The target was Exodeoxyribonuclease III.

Target sequence: MRILSWNVNGLRSALSKGLMDLVRKTSYDVLMFQEVKTNQIPIDFLAIPYKVFLNASRRKGYSGTLTLSNTEPISVKYGIGNEEFDSEGRVISLEFSSLYVINVYFPNSGEELKRLEYKIRFNHEFQKFVTSLPKPAVICGDFNVAHEEIDIARPKENENHAGFTSQEREWFHQFLLSGFVDTYRLFVKEGGHYTWWSYRFHARERNVGWRIDYCLVSEELKSRVRKADILTDLTGSDHAPVTLDIEV

Starting minibinder sequence: MSRRNRKGRVSLASRIRSLAEAFRRSLEFARLNGEEPAFTPEQVLEVLKFIIAQFARDYGPEAVAAELREL

Co-folded model of the target and the binder:
């Protein structure tokens, strides 16, 4: 199973920048998009050999997730089963024979950390949801946190800023310890590889970035992971896609 | 039906059902919000013709007929 995850930072914007050409030219089995900012599926996605799943935010032009699958899932679930955290279109779970494949868009803690408490509560409820599943999981998306100092170009300057607070990093670390594997770190041990750059100050050209997009797998799936990558050269968003090849 | 469906791939019948459901949701959303639908019936028909024609090129007309019988 070949998986791509991408925070597209607006689905219509990404379509205008060549997203459909990427989808047509590649042979991914599942594509997971975050921050789609739409409440309706673009008709272009219905002309390709994929089933389409949209979880829209109740707030127009905000958040949202979209999943494409060329394989029939057994079931689909939208959200985590918690009304407080299911209004922003953040989670789509596809059930297959041996596993779940989960698209997740974690909240941003916001400027001056105004949403930090909401994010941490979301994180705990998401963990409860995933650990209750009767099958192992692949979890890909935008976690809005850089795990360790090697995951961010400017760790000192970003201490206690959204995505690099001790609370966010500690949750992510404990989540991995609870039975999940950061698949990229199976293959790449060094720093300097990021998934997001500010549009300001030529940050992407200077590689002043953050690794905040991940594909995680349940520990029992670790031996089935064949490849994990960041497609740094793909432009069309302030994020780069992350990929996973896994035997299922 | 034989070559692309061996691995649990999305069938033509499933793609047609997904198109119909997306159109139904678009109409419902437009009605509830006093907005225009995301697609017109003409656009839906164009997509339907395109996906059937593509499937027919890949698998032939008998495979199309088999898929349509499952709707």
């Amino acid at each position: 199973m070949r998986i791509l995850s991408w925070n597209v930072n607006g689905l219509r914007s990404a379509l205008s920048k060549g997203l459909m050409d990427l989808v047509r030219k590649t042979s991914y089995d599942v594509l997971m998009f975050q921050e789609v900012k739409t409440n309706q599926i673009p008709i272009d996605f219905l002309a390709i050999p994929y089933k389409v799943f949209l979880n829209a935010s109740r707030r127009k032009g905000y958040s949202g997730t979209l999943t494409l699958s060329n394989t029939e899932p057994i079931s689909v679930k939208y959200g985590i089963g918690n009304e407080e955290f299911d209004s922003e279109g953040r989670v789509i779970s596809l059930e297959f024979s041996s596993l779940y494949v989960i698209n997740v868009y974690f909240p941003n803690s916001g400027e001056e950390l105004k949403r930090l408490e909401y994010k941490i509560r979301f994180n705990h409820e998401f963990q409860k949801f995933v650990t209750s599943l009767p099958k192992p999981a692949v979890i890909c998306g935008d976690f809005n946190v850089a795990h360790e100092e090697i995951d961010i170009a400017r760790p000192k300057e970003n201490e206690n800023h959204a995505g690099f607070t001790s609370q966010e990093r500690e949750w992510f670390h404990q989540f991995l310890l609870s039975g999940f594997v950061d698949t990229y770190r199976l293959f790449v041990k060094e720093g300097g590889h990021y998934t997001w750059w500010s549009y300001r100050f030529h940050a992407r050209e200077r590689n002043v970035g953050w690794r905040i997009d991940y594909c995680l797998v349940s520990e029992e799936l670790k031996s089935r992971v064949r490849k994990a990558d960041i497609l740094t050269d793909l432009t069309g968003s302030d994020h780069a896609p992350v990929t996973l090849d896994i035997e299922v | 039906m034989s070559r692309r469906n061996r691995k649990g791939r999305v069938s033509l019948a499933s793609r047609i059902r997904s198109l119909a459901e997306a159109f139904r949701r678009s109409l419902e959303f437009a009605r509830l919000n006093g907005e225009e639908p995301a697609f017109t019936p003409e656009q839906v028909l164009e997509v339907l013709k395109f996906i059937i024609a593509q499937f027919a090129r890949d698998y032939g007309p008998e495979a199309v007929a088999a898929e349509l019988r499952e709707l």

All structures and outcomes described here were computed predictions, and none was measured in a laboratory.

## Round 1: Position 39

The first mutation, Phe39→Tyr, altered a binder loop residue that rested against the target's Ile43 and Leu46. It was expected to enhance affinity greatly, and the variant became the working design. Tyr39 kept both contacts, packed against target Ile41 and hydrogen-bonded to its backbone. The added hydroxyl probably anchored the ring without sacrificing hydrophobic packing.

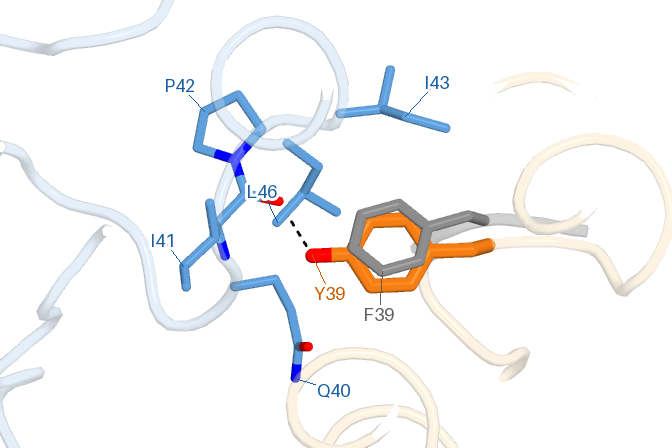
Phe39→Tyr beside target Ile41, Ile43 and Leu46, with the old side chain gray, the new one orange and target residues blue. Dashes in these pictures mark polar contacts in a single prediction; the text counts only contacts that most of the models share.

## Round 2: Positions 4, 18, 65 and 67

Arg4→Lys, Ser18→Thr, Ala65→Glu and Glu67→Asp were made together. Of the original residues, only Ser18, in helix 1, grazed the target, at Lys51. The calculation favored the set, which was carried forward. Thr18 lightly touched target Leu46, Lys51 and Val52, while the others still lacked stable contacts. Its extra methyl group may have improved the fit, but no mutation could be credited individually.

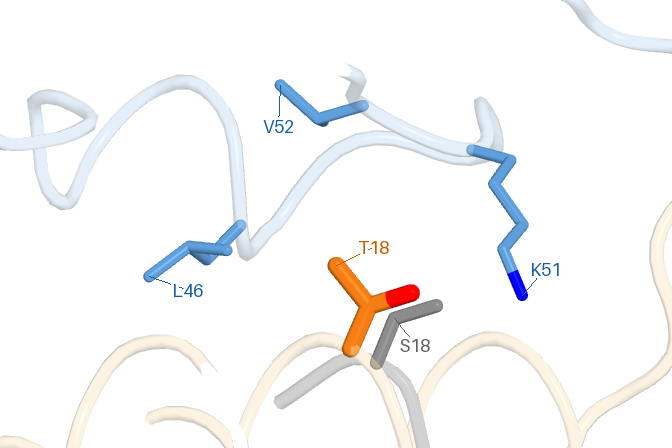
Ser18→Thr with target Leu46, Lys51 and Val52.

## Round 3: Positions 14, 15, 25 and 35

This round combined Ser14→His, Arg15→Asp and Arg25→Tyr in helix 1 with Glu35→Tyr in the following loop. Ser14 had hydrogen-bonded to target Lys51 and Glu72, and Arg15 to the backbone of target Ile48 while lying against Pro49. Arg25 had brushed target Gln40, and Glu35 had formed a salt bridge with target Lys60.

The combination was predicted to be very harmful and was discarded. The binder could no longer be placed reliably on the target. Disruption of the polar contacts was a plausible cause, although the individual effects could not be separated.

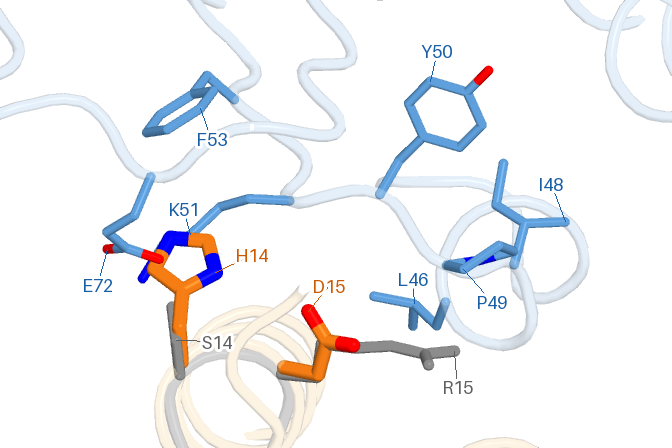
Arg15→Asp and Ser14→His laid onto the working design's pose, near target Ile48, Pro49, Lys51 and Glu72.

## Round 4: Positions 15, 18, 29 and 38

Next came Arg15→Met, Thr18→Tyr, Phe29→His and Ala38→Leu. On the target, Arg15 had engaged Ile48 and Pro49, Thr18 had skimmed Leu46, Lys51 and Val52, Phe29 had packed against Asn39, Gln40 and Lys60, and Ala38 had met Gln40. The variant was strongly disfavored by the calculation and was dropped. No dependable binding arrangement emerged, so the loss of arginine's hydrogen bond and crowding by tyrosine remained only possible explanations.

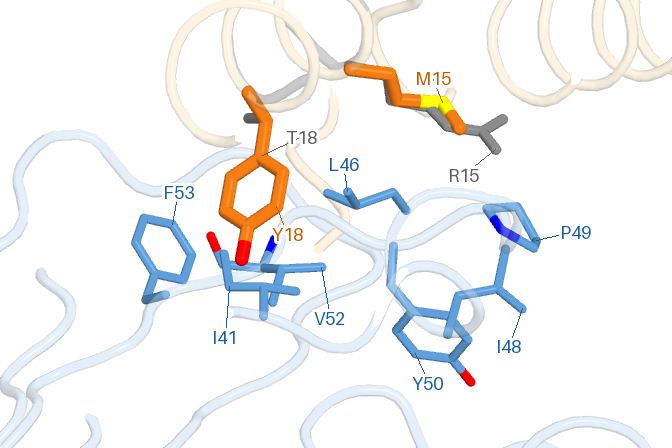
Thr18→Tyr and Arg15→Met superimposed on the working design's pose, near target Leu46, Ile48, Pro49 and Val52.

## Round 5: Positions 23 and 50

Phe23→Tyr in helix 1 was paired with Phe50→Ile in helix 2. Phe23 had no persistent target contact, whereas Phe50 lay against target Ala47. Predicted to be helpful, the pair entered the working design.

Tyr23 made no stable contact either, and Ile50 only grazed Ala47. Elsewhere, binder Arg9 regained the hydrogen bond and packing with target Asn70 seen in the starting design, while binder Gln43 lost its packing against target Ile43. A small shift of the binder may have been responsible, since the contacts at the mutated sites did not explain the gain.

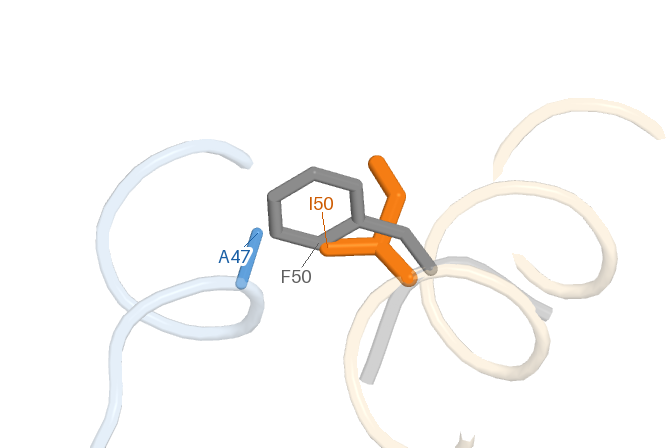
Phe50→Ile beside target Ala47.

## Round 6: Positions 8, 9, 10 and 29

The loop mutations Gly8→Lys, Arg9→Tyr and Val10→Asn were accompanied by Phe29→Asn. Gly8 and Val10 had formed backbone-to-backbone hydrogen bonds with target Glu72 and Asn70, respectively. Arg9 had also bonded to Asn70, Val10 had packed against target Lys51, Asn70 and Thr71, and Phe29 against target Asn39, Gln40 and Lys60.

These changes were expected to reduce affinity sharply and were not kept. Lys8 leaned on target Thr71 and Asn10 bonded to the target backbone at Ser69 and Glu72, but Tyr9 and Asn29 made only glancing contacts. The new interactions apparently could not replace the lost backbone pairing and nonpolar packing.

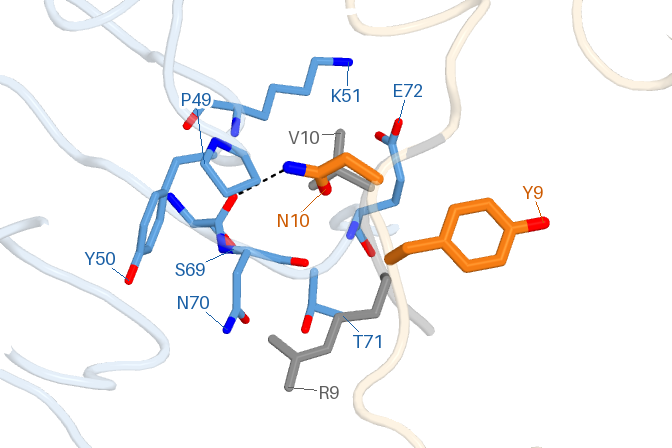
Val10→Asn and Arg9→Tyr with target Ser69, Asn70, Thr71 and Glu72.

## Round 7: Position 47

Val47→Ala shortened a helix 2 side chain that sat against target Ile43, Leu46 and Ala47. The calculation disfavored it, and valine stayed. Of those partners, the alanine reached only Ile43. Binder Ile50 gained packing against target Ala47, while binder Phe29 lost its packing with target Asn39 and Lys60. Poorer coverage of the hydrophobic patch was the likely cost.

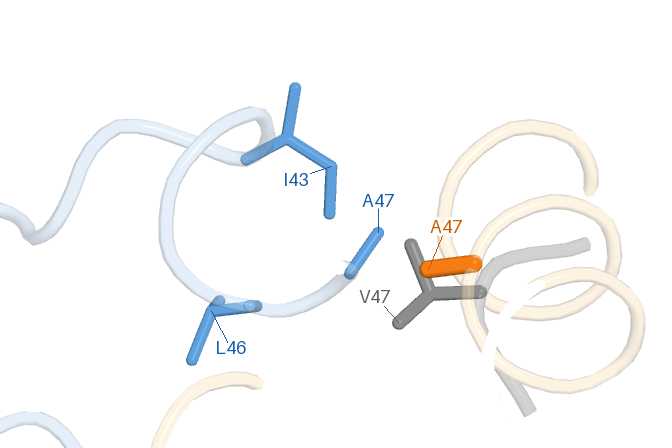
Binder Val47→Ala facing target Ile43, Leu46 and Ala47.

## Round 8: Position 22

In helix 1, Ala22→Met lengthened a residue in contact with target Leu46. This was predicted to be very harmful, and alanine was retained. Methionine still touched Leu46 and gained no other partner. The contacts alone did not account for the penalty, but the helix may lie too close to the target here to accommodate a long side chain.

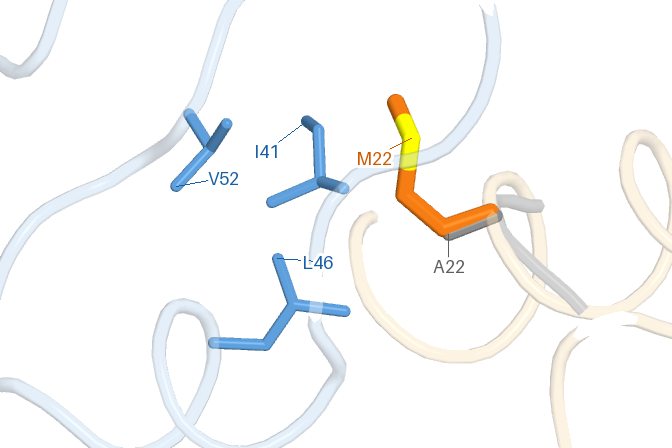
Ala22→Met with target Ile41, Leu46 and Val52.

## Round 9: Positions 9, 10, 14 and 47

Arg9→Asn, Val10→Thr, Ser14→Tyr and Val47→Ser were introduced together. Arg9 and Val10 had held the target loop around Asn70, Ser14 had bonded to target Lys51 and Glu72, and Val47 had covered the patch around target Leu46. The calculation strongly disfavored the variant, leaving the working design unchanged. Its position on the target was uncertain, perhaps because both the loop contacts and the hydrophobic patch had been disturbed.

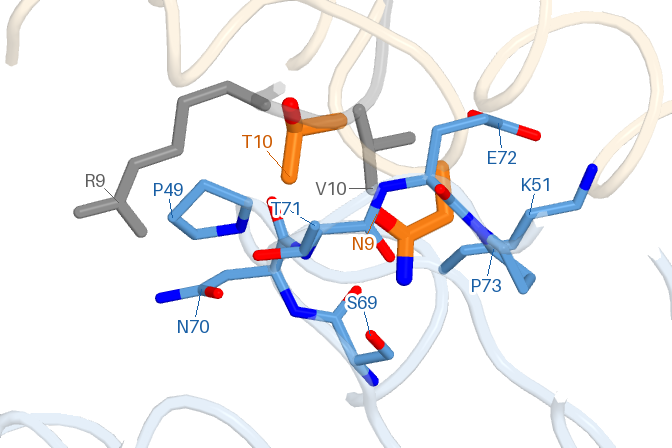
Val10→Thr and Arg9→Asn overlaid on the working design's pose, near target Lys51, Asn70 and Thr71.

## Round 10: Position 38

Ala38→Ile enlarged a loop residue that packed against target Gln40. The mutation was predicted to be harmless, but offered no advantage and was not adopted. Isoleucine kept the same partner, suggesting room for extra bulk but little for it to engage.

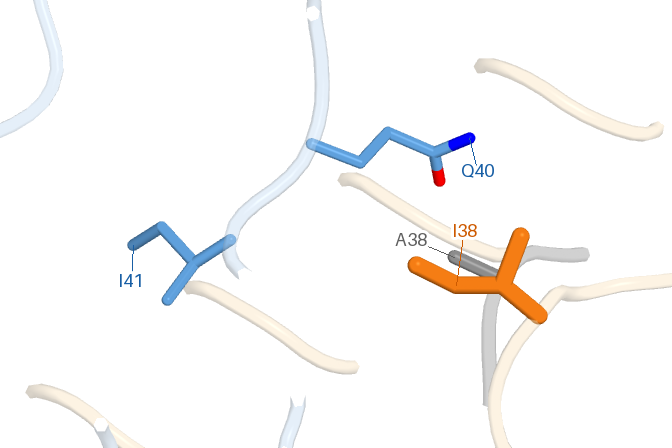
Ala38→Ile next to target Gln40 and Ile41.

## Round 11: Position 33

Asn33→Ile replaced a helix 1 residue in faint contact with target Lys60. It was expected to reduce affinity and was set aside. Ile33 had no lasting target contact, and binder Phe29 also lost its packing against Lys60. A β-branched, nonpolar residue may have suited this end of the helix poorly.

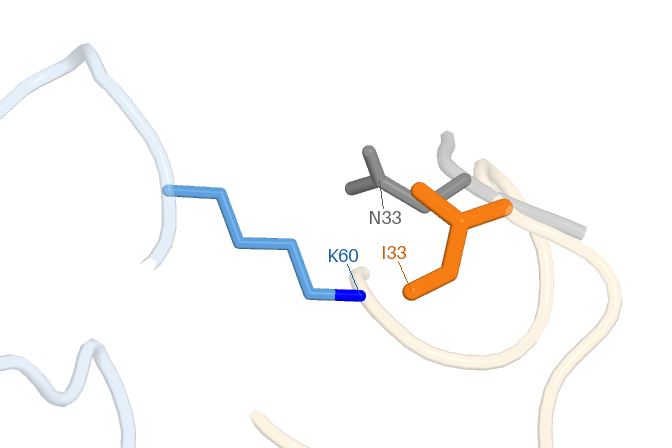
Asn33→Ile with target Lys60.

## Round 12: Position 29

Phe29→Trp expanded the helix 1 ring that lay against target Asn39, Gln40 and Lys60. Predicted affinity was essentially unchanged, and phenylalanine remained. Tryptophan packed only against Asn39, which suggested that an aromatic residue could serve here without reproducing every original contact.

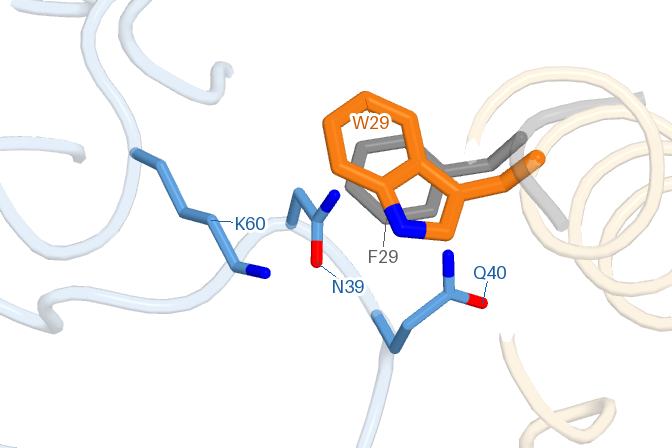
Phe29→Trp with target Asn39, Gln40 and Lys60.

## Round 13: Position 50

Ile50→Val trimmed a helix 2 residue that just reached target Ala47. The calculation was indifferent, so the working design kept isoleucine. Valine made the same marginal contact, consistent with a peripheral site where a small size difference mattered little.

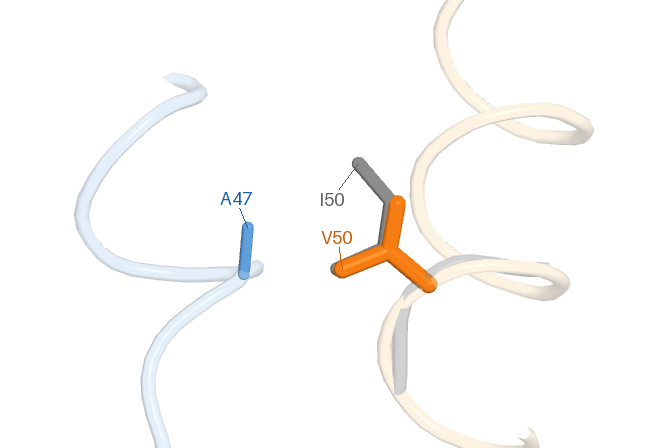
Ile50→Val beside target Ala47.

## Round 14: Position 18

Thr18→Tyr was now tested alone, replacing the residue that lightly touched target Leu46, Lys51 and Val52. A large reduction in affinity was predicted, and threonine was kept. Yet tyrosine packed against these residues and hydrogen-bonded to the Val52 backbone, although binder Phe29 lost its packing with target Lys60. The richer contacts did not explain the outcome; fitting the ring may have strained the surrounding interface.

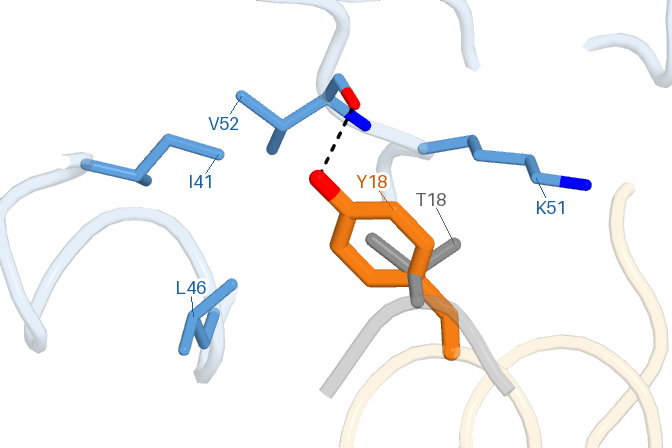
Thr18→Tyr with target Ile41, Leu46, Lys51 and Val52.

## Round 15: Positions 10, 15, 19 and 29

This variant carried Val10→Ala, Arg15→Met, Leu19→Glu and Phe29→Asp. On the target, Val10 had contacted Lys51, Asn70 and Thr71, Arg15 had engaged Ile48 and Pro49, Leu19 had rested on Leu46, and Phe29 on Asn39, Gln40 and Lys60. The set was predicted to be severely harmful and was abandoned. No credible complex was obtained. Placing a charge against Leu46 while reducing packing elsewhere could have contributed.

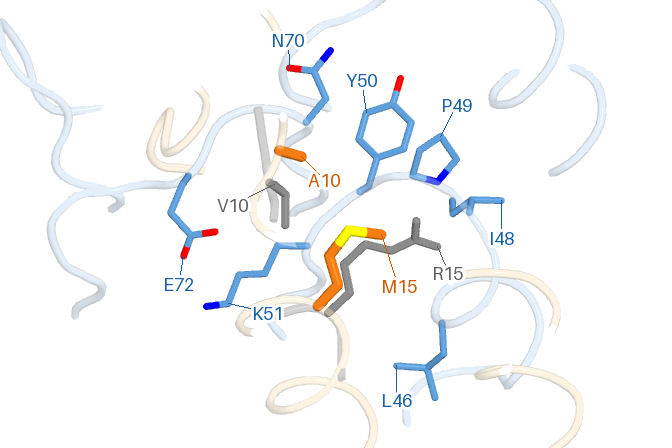
Val10→Ala and Arg15→Met laid onto the working design's pose, near target Ile48, Pro49, Lys51 and Asn70.

## Round 16: Positions 33 and 35

Asn33→Ser and Glu35→Ala changed neighbors of target Lys60, which Asn33 had grazed and Glu35 had held in a salt bridge. The pair was predicted to be neutral and was not carried forward. Neither new residue maintained a target contact. The salt bridge therefore appeared dispensable, as ion pairs exposed to water often are.

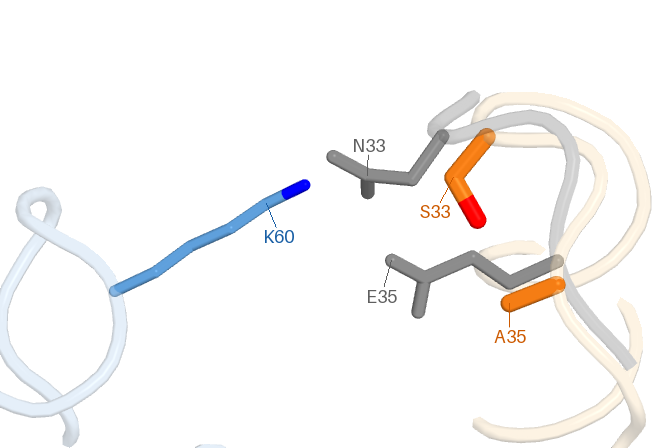
Glu35→Ala and Asn33→Ser with target Lys60.

## The resulting design

The best design came from round 5 and was expected to have much higher affinity than the starting binder. It carried Arg4→Lys, Ser18→Thr, Phe23→Tyr, Phe39→Tyr, Phe50→Ile, Ala65→Glu and Glu67→Asp, and its interface was modelled with confidence.

Final sequence: MSRKNRKGRVSLASRIRTLAEAYRRSLEFARLNGEEPAYTPEQVLEVLKIIIAQFARDYGPEAVEADLREL

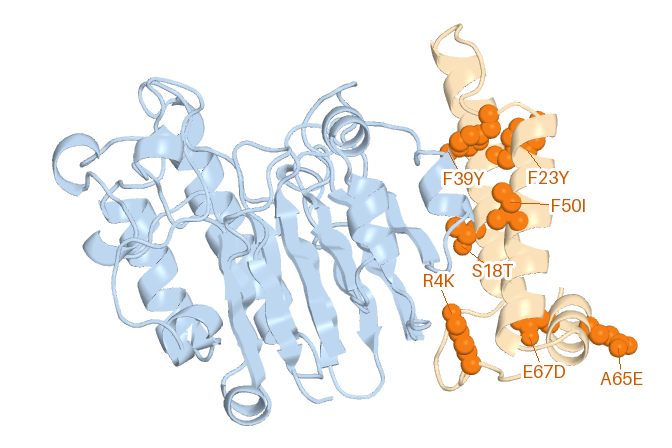
The final complex, with the target pale blue, the binder pale orange and side chains that differ from the start as orange spheres.

The predictions favored a binder that covered target Ile43, Leu46 and Ala47 with closely fitting nonpolar groups, supplied by Leu19, Ala22, Tyr39, Val47 and Ile51. Single mutations gave the clearest guidance: tyrosine at binder position 39 to reach the target's Ile41 backbone, valine over alanine at 47, and small residues at 18 and 22.

The favored interface also included hydrogen bonds from the Gly8–Val10 loop to target Asn70 and Glu72, from Ser14 to target Lys51 and Glu72, and from Arg15 and Gln54 to the target backbone at Ile48 and Ala47, respectively. Preserving these residues appeared prudent, although Gln54 was never varied and the others were changed only in groups.

The calculation tolerated tryptophan at binder position 29, isoleucine at 38, valine at 50, and serine at 33 together with alanine at 35. It argued against isoleucine at 33, against extensive replacement of the hydrogen-bonding residues, and against bulky side chains at 18 or 22, even when the bulk added contacts.